Designing a minibinder for a PRTase-CE domain-containing protein from Alphaproteobacteria

Target sequence: MQIFDQRNPSLPEAVFDRLLDTSRKHTWLRRRHERLEQLLASCASNDERLLICDILDRFTYVNGDYLADCLEKIGDRIVKTWGCTNDNTVIVAMDKSRYADSSSAIAWMIKPVLANLGDWETNTIYKNLTDAINAVEDGQKIVVVDEFVGSGKTLSGRLKWISDELKEKGKSVEIYVAIVAAMEVCKQKDFSCAADFYATIWMKQAINDYCSGKCLADAIDLMLGMEGLLHPAYGNLQMKKYSLGYKKTQSAYYLENGNPPNNNFPIFWWKLMKDGTRRRPLLPRV

Starting binder: MRDRRDDRDDRDDRDRRDDRIYDRLKEELLALYRIIEDTPDDYFRVLFLLKQIFFEFVDFVFDR

This is the structural model for those sequences.
């Protein structure tokens, strides 16, 4: 079976009209023309195509200028609202992973913003949580930075871990969190260890927060139908784990030139069809 | 010039003119779509190529 085999070749005027409006609003889709075509060509119905257009209309795309604005807001929050200085603060990337991650990139990118706001030094900006906990002194502040928060489970657990480590070391430290983009669903988690949690962008679940009742049930069934054409498992990935996005987060988000979160709907990033053919996904992910 | 009121805090008059020009260009593309709809079944690829060309033309009109 070839990658270009269409499940439903019809593209009614109303669907084409929606696609034009979505592509005008979301100019980044124009650079992904072939990937978008393949995604829509693989749909079993035009209701699936319309749902994709709805989700794309709700999509949060953060280009370089938008990110720069977000980082300035984060810098202002750190310095002007939280009163953080080079002498009283340690800034640290949120993720403890040994692999390349976006939280370290955010920590690196805020350096010039902080440089414009005060006499900040590299030795206050850490990529490693353990090093930051060891370096921070009693009575100081820790600012944890990250690109994206999905369900909030990892963040909540990480904040508790930081709080417990500081307590074990006998340090009374104010913990702050600064995030580029967060899913509103994360507010259901306990962040009380942090003195403040700031996100520059708040995002809704792309299906559940936009409809209810039968509309919601129908939209979920359409999405699950599209996922049903994807390979149920490849490598260490299982569709059961990522259906509707990791932790059912229903994310529709991308930071330009970054790695998209696995909280995005798998139709946007899954590499393999059920029949064994490979996809060129709209938002390729490692 | 319609801009005698342009000290208002609305959208840029250029943005409004651009929206009107875009809408007219889209109307012409949809007219072409209606002609193509009567053609053979592989028009899905053709419509996506027309979409690509359309936005290249839109970008040319507004970026020049």
């Amino acid at each position: 079976m070839q990658i270009f085999d269409q499940r439903n070749p019809s593209l009614p005027e109303a669907v084409f009209d929606r696609l034009l409006d979505t592509s005008r609003k979301h100019t980044w889709l124009r650079r992904r023309h072939e990937r978008l075509e393949q995604l829509l060509a693989s749909c079993a119905s035009n209701d699936e195509r319309l749902l994709i257009c709805d989700i794309l209309d709700r999509f949060t795309y953060v280009n370089g200028d938008y990110l720069a604005d977000c980082l300035e807001k984060i810098g202002d929050r750190i310095v002007k609202t939280w009163g953080c200085t080079n002498d009283n603060t340690v800034i640290v990337a949120m993720d403890k992973s040994r692999y390349a991650d976006s939280s370290s990139a955010i920590a690196w990118m805020i350096k010039p913003v902080l440089a414009n706001l005060g006499d900040w030094e590299t030795n206050t900006i850490y990529k490693n949580l353990t090093d930051a906990i060891n370096a921070v002194e009693d009575g100081q502040k820790i600012v944890v930075v990250d690109e994206f928060v999905g369900s909030g489970k990892t963040l909540s657990g990480r904040l508790k871990w930081i709080s417990d480590e500081l307590k074990e070391k006998g340090k009374s430290v104010e913990i702050y969190v600064a995030i580029v983009a967060a899913m509103e669903v994360c507010k259901q988690k306990d962040f009380s260890c942090a003195a403040d949690f700031y996100a520059t962008i708040w995002m809704k679940q792309a299906i559940n927060d936009y409809c209810s009742g039968k509309c919601l049930a129908d939209a979920i069934d359409l999405m699950l139908g599209m996922e049903g054409l994807l390979h149920p498992a490849y490598g260490n990935l299982q569709m059961k784990k990522y259906s509707l996005g990791y932790k059912k987060t229903q994310s529709a988000y991308y930071l330009e030139n970054g790695n998209p979160p696995n909280n995005n709907f798998p139709i946007f990033w899954w590499k393999l069809m059920k029949d064994g053919t490979r996809r060129r996904p709209l938002l390729p992910r490692v | 010039m319609r801009d005698r009121r342009d000290d208002r805090d609305d959208r840029d008059d250029r943005d409004r003119r651009d929206d009107r020009i875009y809408d007219r260009l889209k109307e012409e593309l949809l007219a072409l779509y209606r002609i193509i709809e009567d053609t053979p079944d592989d028009y899905f690829r053709v419509l996506f190529l027309l979409k690509q060309i359309f936005f290249e033309f839109v970008d040319f009109v507004f970026d020049r």

Every structure and outcome here is a computer prediction rather than a measurement.

Trial 1. Phe48→Gln changes a helix 3 residue that lies against the target's Leu19, His33, Leu36, Glu37 and Leu40, its backbone hydrogen-bonded to His33. The variant scores below the incumbent, here the starting design. It cannot be placed reliably on the target, probably because a polar amide suits this leucine-rich pocket poorly.

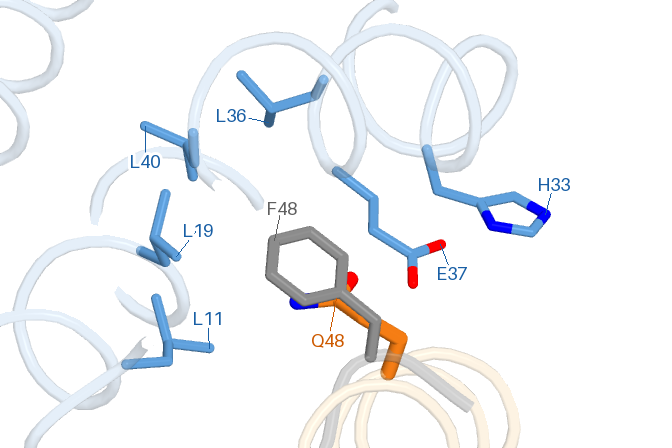
Phe48→Gln beside the target's Leu19, His33, Leu36 and Leu40, with the old side chain gray, the new one orange and target residues blue. In every panel, a dashed line is a polar contact in that particular model; the text counts only contacts that most of the models share.

Trial 2. Tyr33→Glu replaces a helix 2 residue that touches the target's Pro12, Glu13 and Phe16 and hydrogen-bonds to the backbone of Leu11 and Glu13. The modelled interface deteriorates, and the binder's position becomes uncertain. Glutamate lacks the ring's reach and surface, and its charge may be repelled by the target's Glu13.

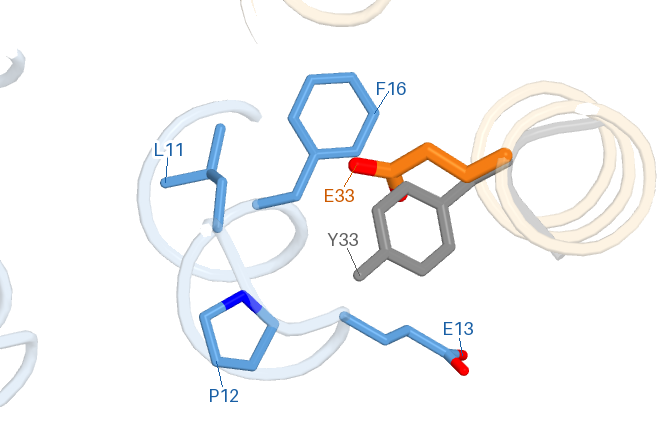
Tyr33→Glu, laid onto the earlier pose, near the target's Leu11, Pro12, Glu13 and Phe16.

Trial 3. Gln52→Arg alters a helix 3 residue that rests against the target's His33 and hydrogen-bonds to it. The variant scores about level with the incumbent, which stays. Its placement is doubtful, so arginine's contacts cannot be read.

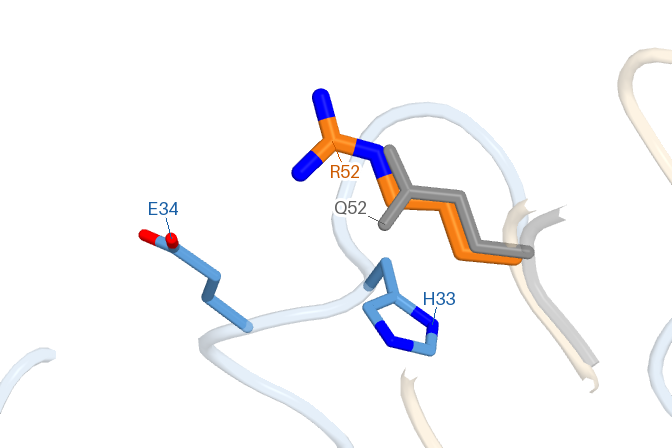
Gln52→Arg near the target's His33 and Glu34.

Trial 4. Asp41→Gly falls in the loop between helices 2 and 3, where the aspartate makes no lasting target contact. The modelled interface improves, and this becomes the incumbent. Glycine makes no lasting contact either, and the binder's Tyr22 loses its hydrogen bond to the target's Leu20 backbone. Contacts do not explain the gain; glycine may ease the turn.

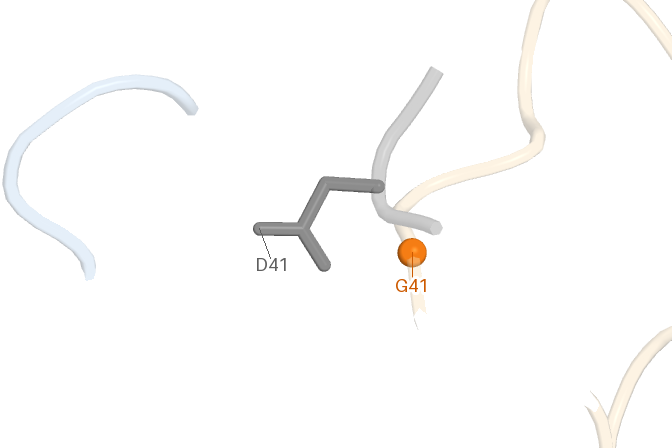
Asp41→Gly, with no target residue close enough to draw.

Trial 5. Asp18→Met changes a helix 2 residue that only grazes the target's Arg24. It scores below the incumbent. Methionine grazes the same arginine, so the contacts reveal little, though losing a negative charge near it may matter.

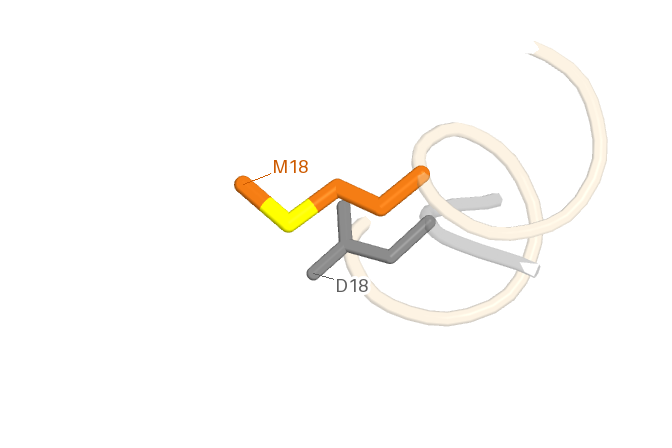
Asp18→Met, with no target residue near enough to show.

Trial 6. Lys51→Ala shortens a helix 3 side chain that runs along the target's Phe16, Leu19 and Leu20 and hydrogen-bonds to Ser23. The modelled interface deteriorates. Alanine merely brushes Phe16 and Leu20, and the binder's Arg64 now sits near the like-charged target Arg30. Lysine probably serves twice, its carbon chain covering nonpolar surface while its amine reaches the serine.

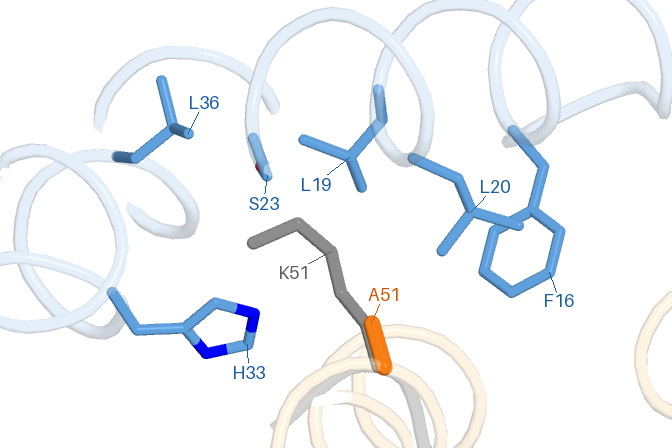
Lys51→Ala among the target's Phe16, Leu19, Leu20 and Ser23.

Trial 7. Asp9→Pro affects a loop residue with no persistent target contact. The variant scores above the incumbent and replaces it, carrying Gly41 along. Proline also stays clear of the target, so any benefit is probably indirect, perhaps through a stiffer loop.

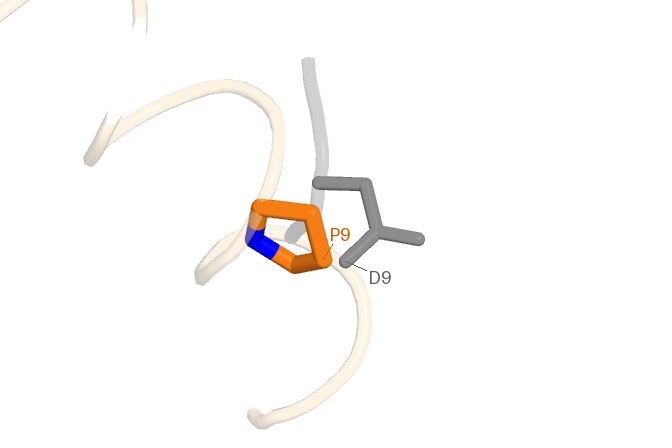
Asp9→Pro, with no target residue within drawing range.

Trial 8. Leu29→Phe enlarges a helix 2 residue nestled against the target's Phe16 and Leu20. The result falls below the incumbent. Phenylalanine keeps neither contact steadily. Elsewhere, the binder's Tyr22 gains hydrogen bonds to the target's Asp21 and Leu20 backbone, its Leu50 meets Phe16, and its Glu37 leaves the like-charged Glu13. These shifts apparently cannot make up for a ring that fits less well than leucine.

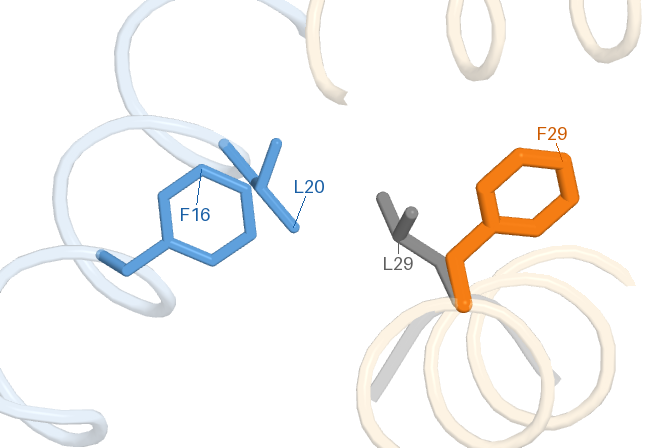
Leu29→Phe beside the target's Phe16 and Leu20.

Trial 9. Phe44→Leu trims a helix 3 residue surrounded by the target's Pro9, Leu11, Glu37, Leu40, Ala41 and Arg49. The modelled interface deteriorates sharply. No dependable placement emerges, suggesting that being nonpolar is not enough and that this pocket needs the ring's size and flat shape.

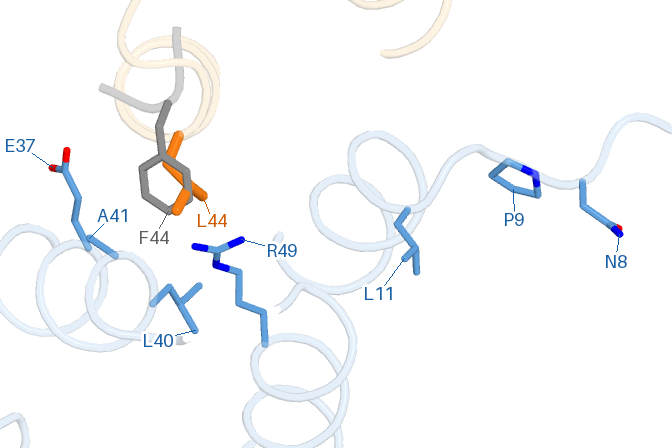
Phe44→Leu amid the target's Pro9, Leu11, Glu37, Leu40, Ala41 and Arg49.

Trial 10. Lys26→Glu reverses the charge of a helix 2 residue that forms salt bridges with the target's Asp17 and Asp21 and leans on Leu20. The variant scores far below the incumbent. Its position on the target is unresolved, most likely because attraction to both aspartates turns into repulsion.

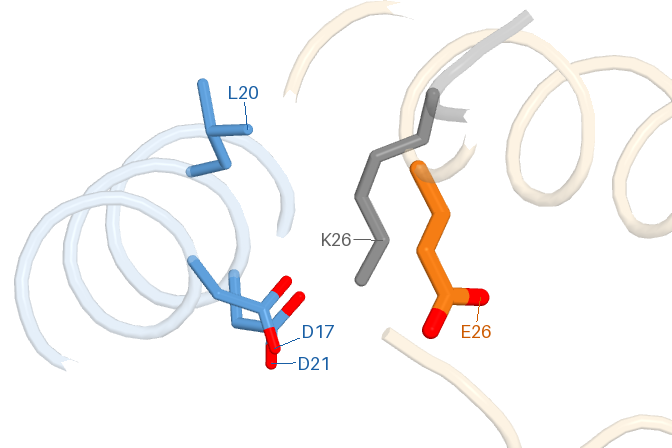
Lys26→Glu, laid onto the earlier pose, near the target's Asp17, Leu20 and Asp21.

Trial 11. Phe48→Tyr adds a hydroxyl to the ring that now contacts the target's Leu19, His33, Glu37 and Leu40, with a backbone hydrogen bond to His33. The modelled interface deteriorates greatly. Tyrosine hydrogen-bonds to the backbone of the target's His33 and Glu37 and touches Leu36 in place of Leu40, while the binder's Lys51 loses its bond to Ser23. Taken with the glutamine result, this suggests that the pocket disfavors polar groups even when they find partners.

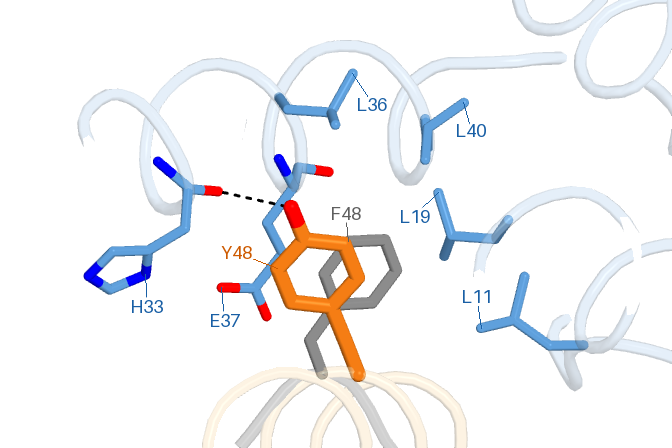
Phe48→Tyr among the target's Leu19, His33, Leu36, Glu37 and Leu40.

Trial 12. Leu47→Thr changes a helix 3 residue that touches the target's Leu11 and Phe16. It scores below the incumbent. Threonine keeps both neighbors, and the binder's Leu30, Glu37 and Tyr43 gain contacts with the target's Asp17, Glu13 backbone and Ser10, respectively. However, the binder's Tyr33 loses its hydrogen bond to that Glu13 backbone. The smaller, more polar threonine plausibly covers the patch less well and is less suited to a helix.

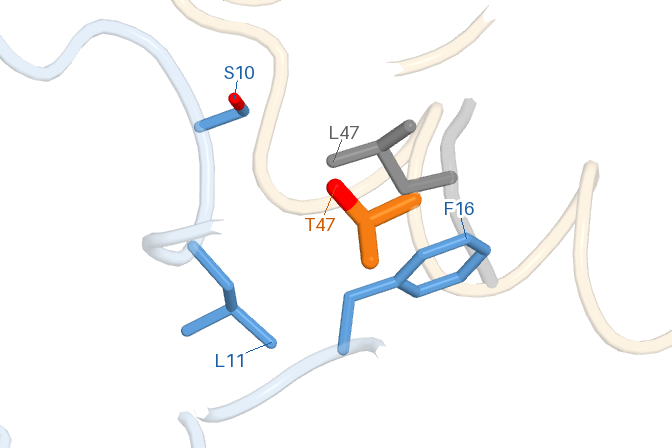
Leu47→Thr near the target's Ser10, Leu11 and Phe16.

Trial 13. Met1→Asp changes the binder's first residue, which has no regular contact with the target. The modelled interface is essentially unchanged, and the incumbent stays. Aspartate likewise finds no partner, as might be expected at a free chain end.

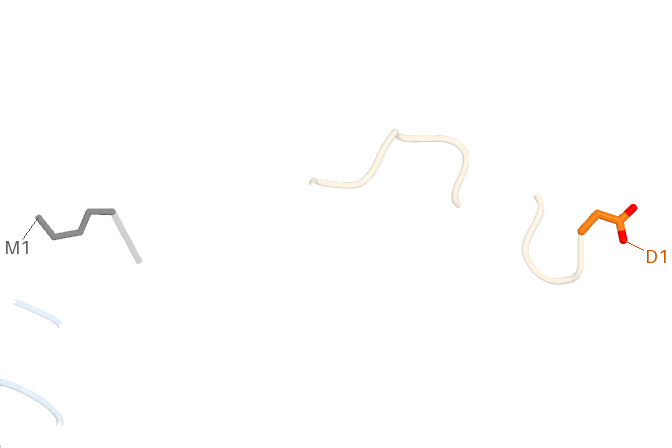
Met1→Asp, with the old binder laid onto the new pose and no target residue close enough to draw.

Trial 14. Asp42→Tyr puts a ring in the loop before helix 3, where aspartate lightly touches the target's Gln6 and Pro9. This variant scores below the incumbent. Tyrosine only skims Pro9, while the binder's Tyr33 gains contact with the target's Leu11 and its Glu37 moves away from Glu13. These changes do not explain the drop; aspartate may help cap the start of the helix.

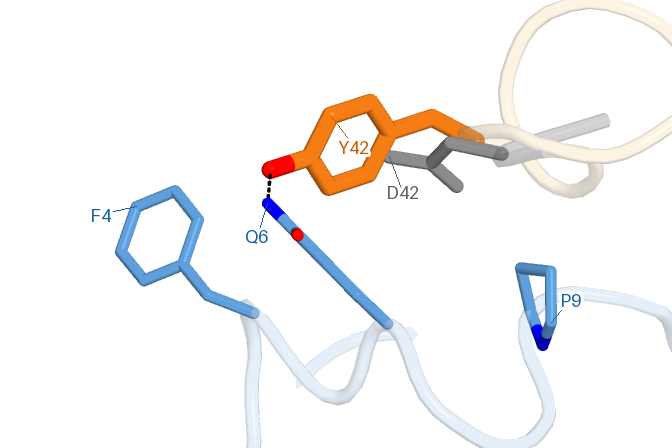
Asp42→Tyr near the target's Phe4, Gln6 and Pro9.

Trial 15. Tyr22→Glu replaces a helix 2 ring lying against the target's Arg24. The modelled interface deteriorates severely, leaving the binder without a reliable placement. Although glutamate could in principle pair with arginine, the ring's broad contact seems to matter more, and the target's nearby Asp21 may repel an acid.

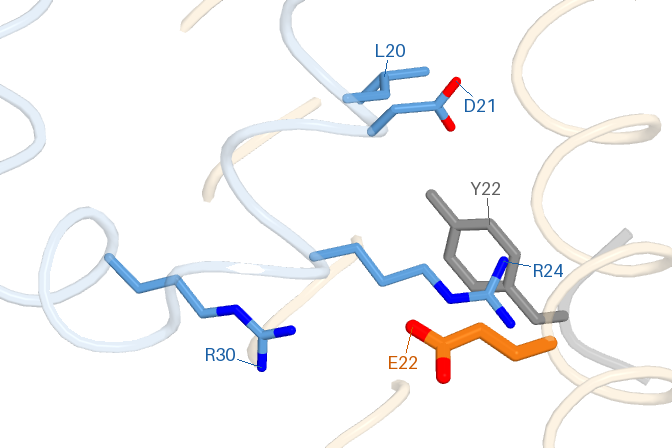
Tyr22→Glu near the target's Leu20, Asp21, Arg24 and Arg30.

Trial 16. Arg45→His changes a helix 3 residue that forms a salt bridge with the target's Glu37. The variant scores above the incumbent and takes its place. Histidine hydrogen-bonds to that glutamate and lies against both it and the target's Ile3, although the binder's Phe48 loses its contact and backbone hydrogen bond with the target's His33. The compact ring probably helps by keeping a polar link while covering more nonpolar surface.

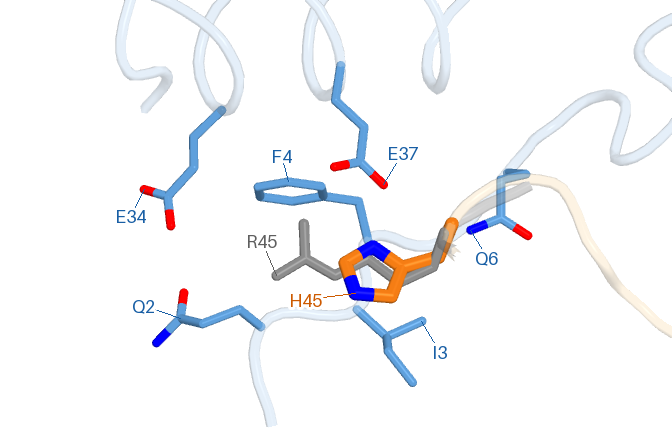
Arg45→His near the target's Ile3, Gln6 and Glu37.

The best design carries Asp9→Pro + Asp41→Gly + Arg45→His. It scores far above the starting binder, and its predicted interface is confident.

Final binder: MRDRRDDRPDRDDRDRRDDRIYDRLKEELLALYRIIEDTPGDYFHVLFLLKQIFFEFVDFVFDR

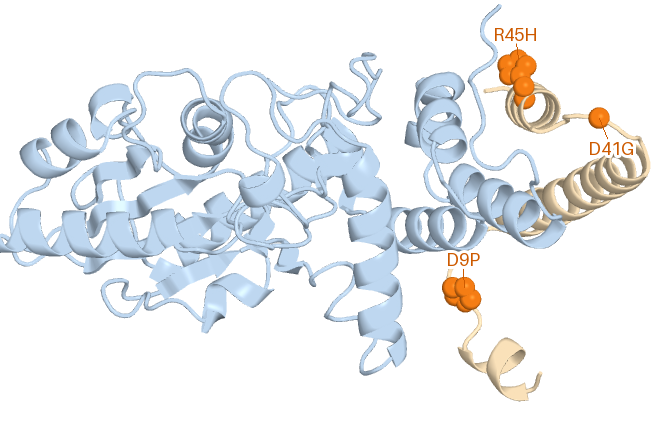
The final complex, with the target pale blue, the binder pale orange and the side chains that differ from the start as orange spheres.

The predictions favor a nonpolar core on binder helices 2 and 3. Phenylalanine suits position 44, in the pocket around the target's Pro9, Leu11, Leu40 and Ala41, and position 48, against its Leu19, Leu36 and Leu40. Leucines at 29 and 47 suit the patch around the target's Phe16. Tyrosines at 22 and 33 supply rings against the target's Arg24 and Phe16, respectively, with Tyr33 also bonding to the target's backbone.

Around that core, the models favor lysine at 26 facing the target's Asp17 and Asp21, a long side chain with a polar tip at 51 reaching its Ser23, and histidine at 45 beside its Ile3 and Glu37. The binder's Phe55 covers more of the target's surface, and its Asp19, Arg34 and Asp59 pair with the target's Arg24, Glu13 and Arg30, though no trial tests those four positions. Off the interface, Pro9 and Gly41 are favored in the binder's loops.

The predictions argue against acids at binder positions 22, 26 and 33, polar groups at 48, smaller side chains at 44, 47 and 51, a bulky ring at 29, and trading the aspartates at 18 and 42 for larger, less polar residues.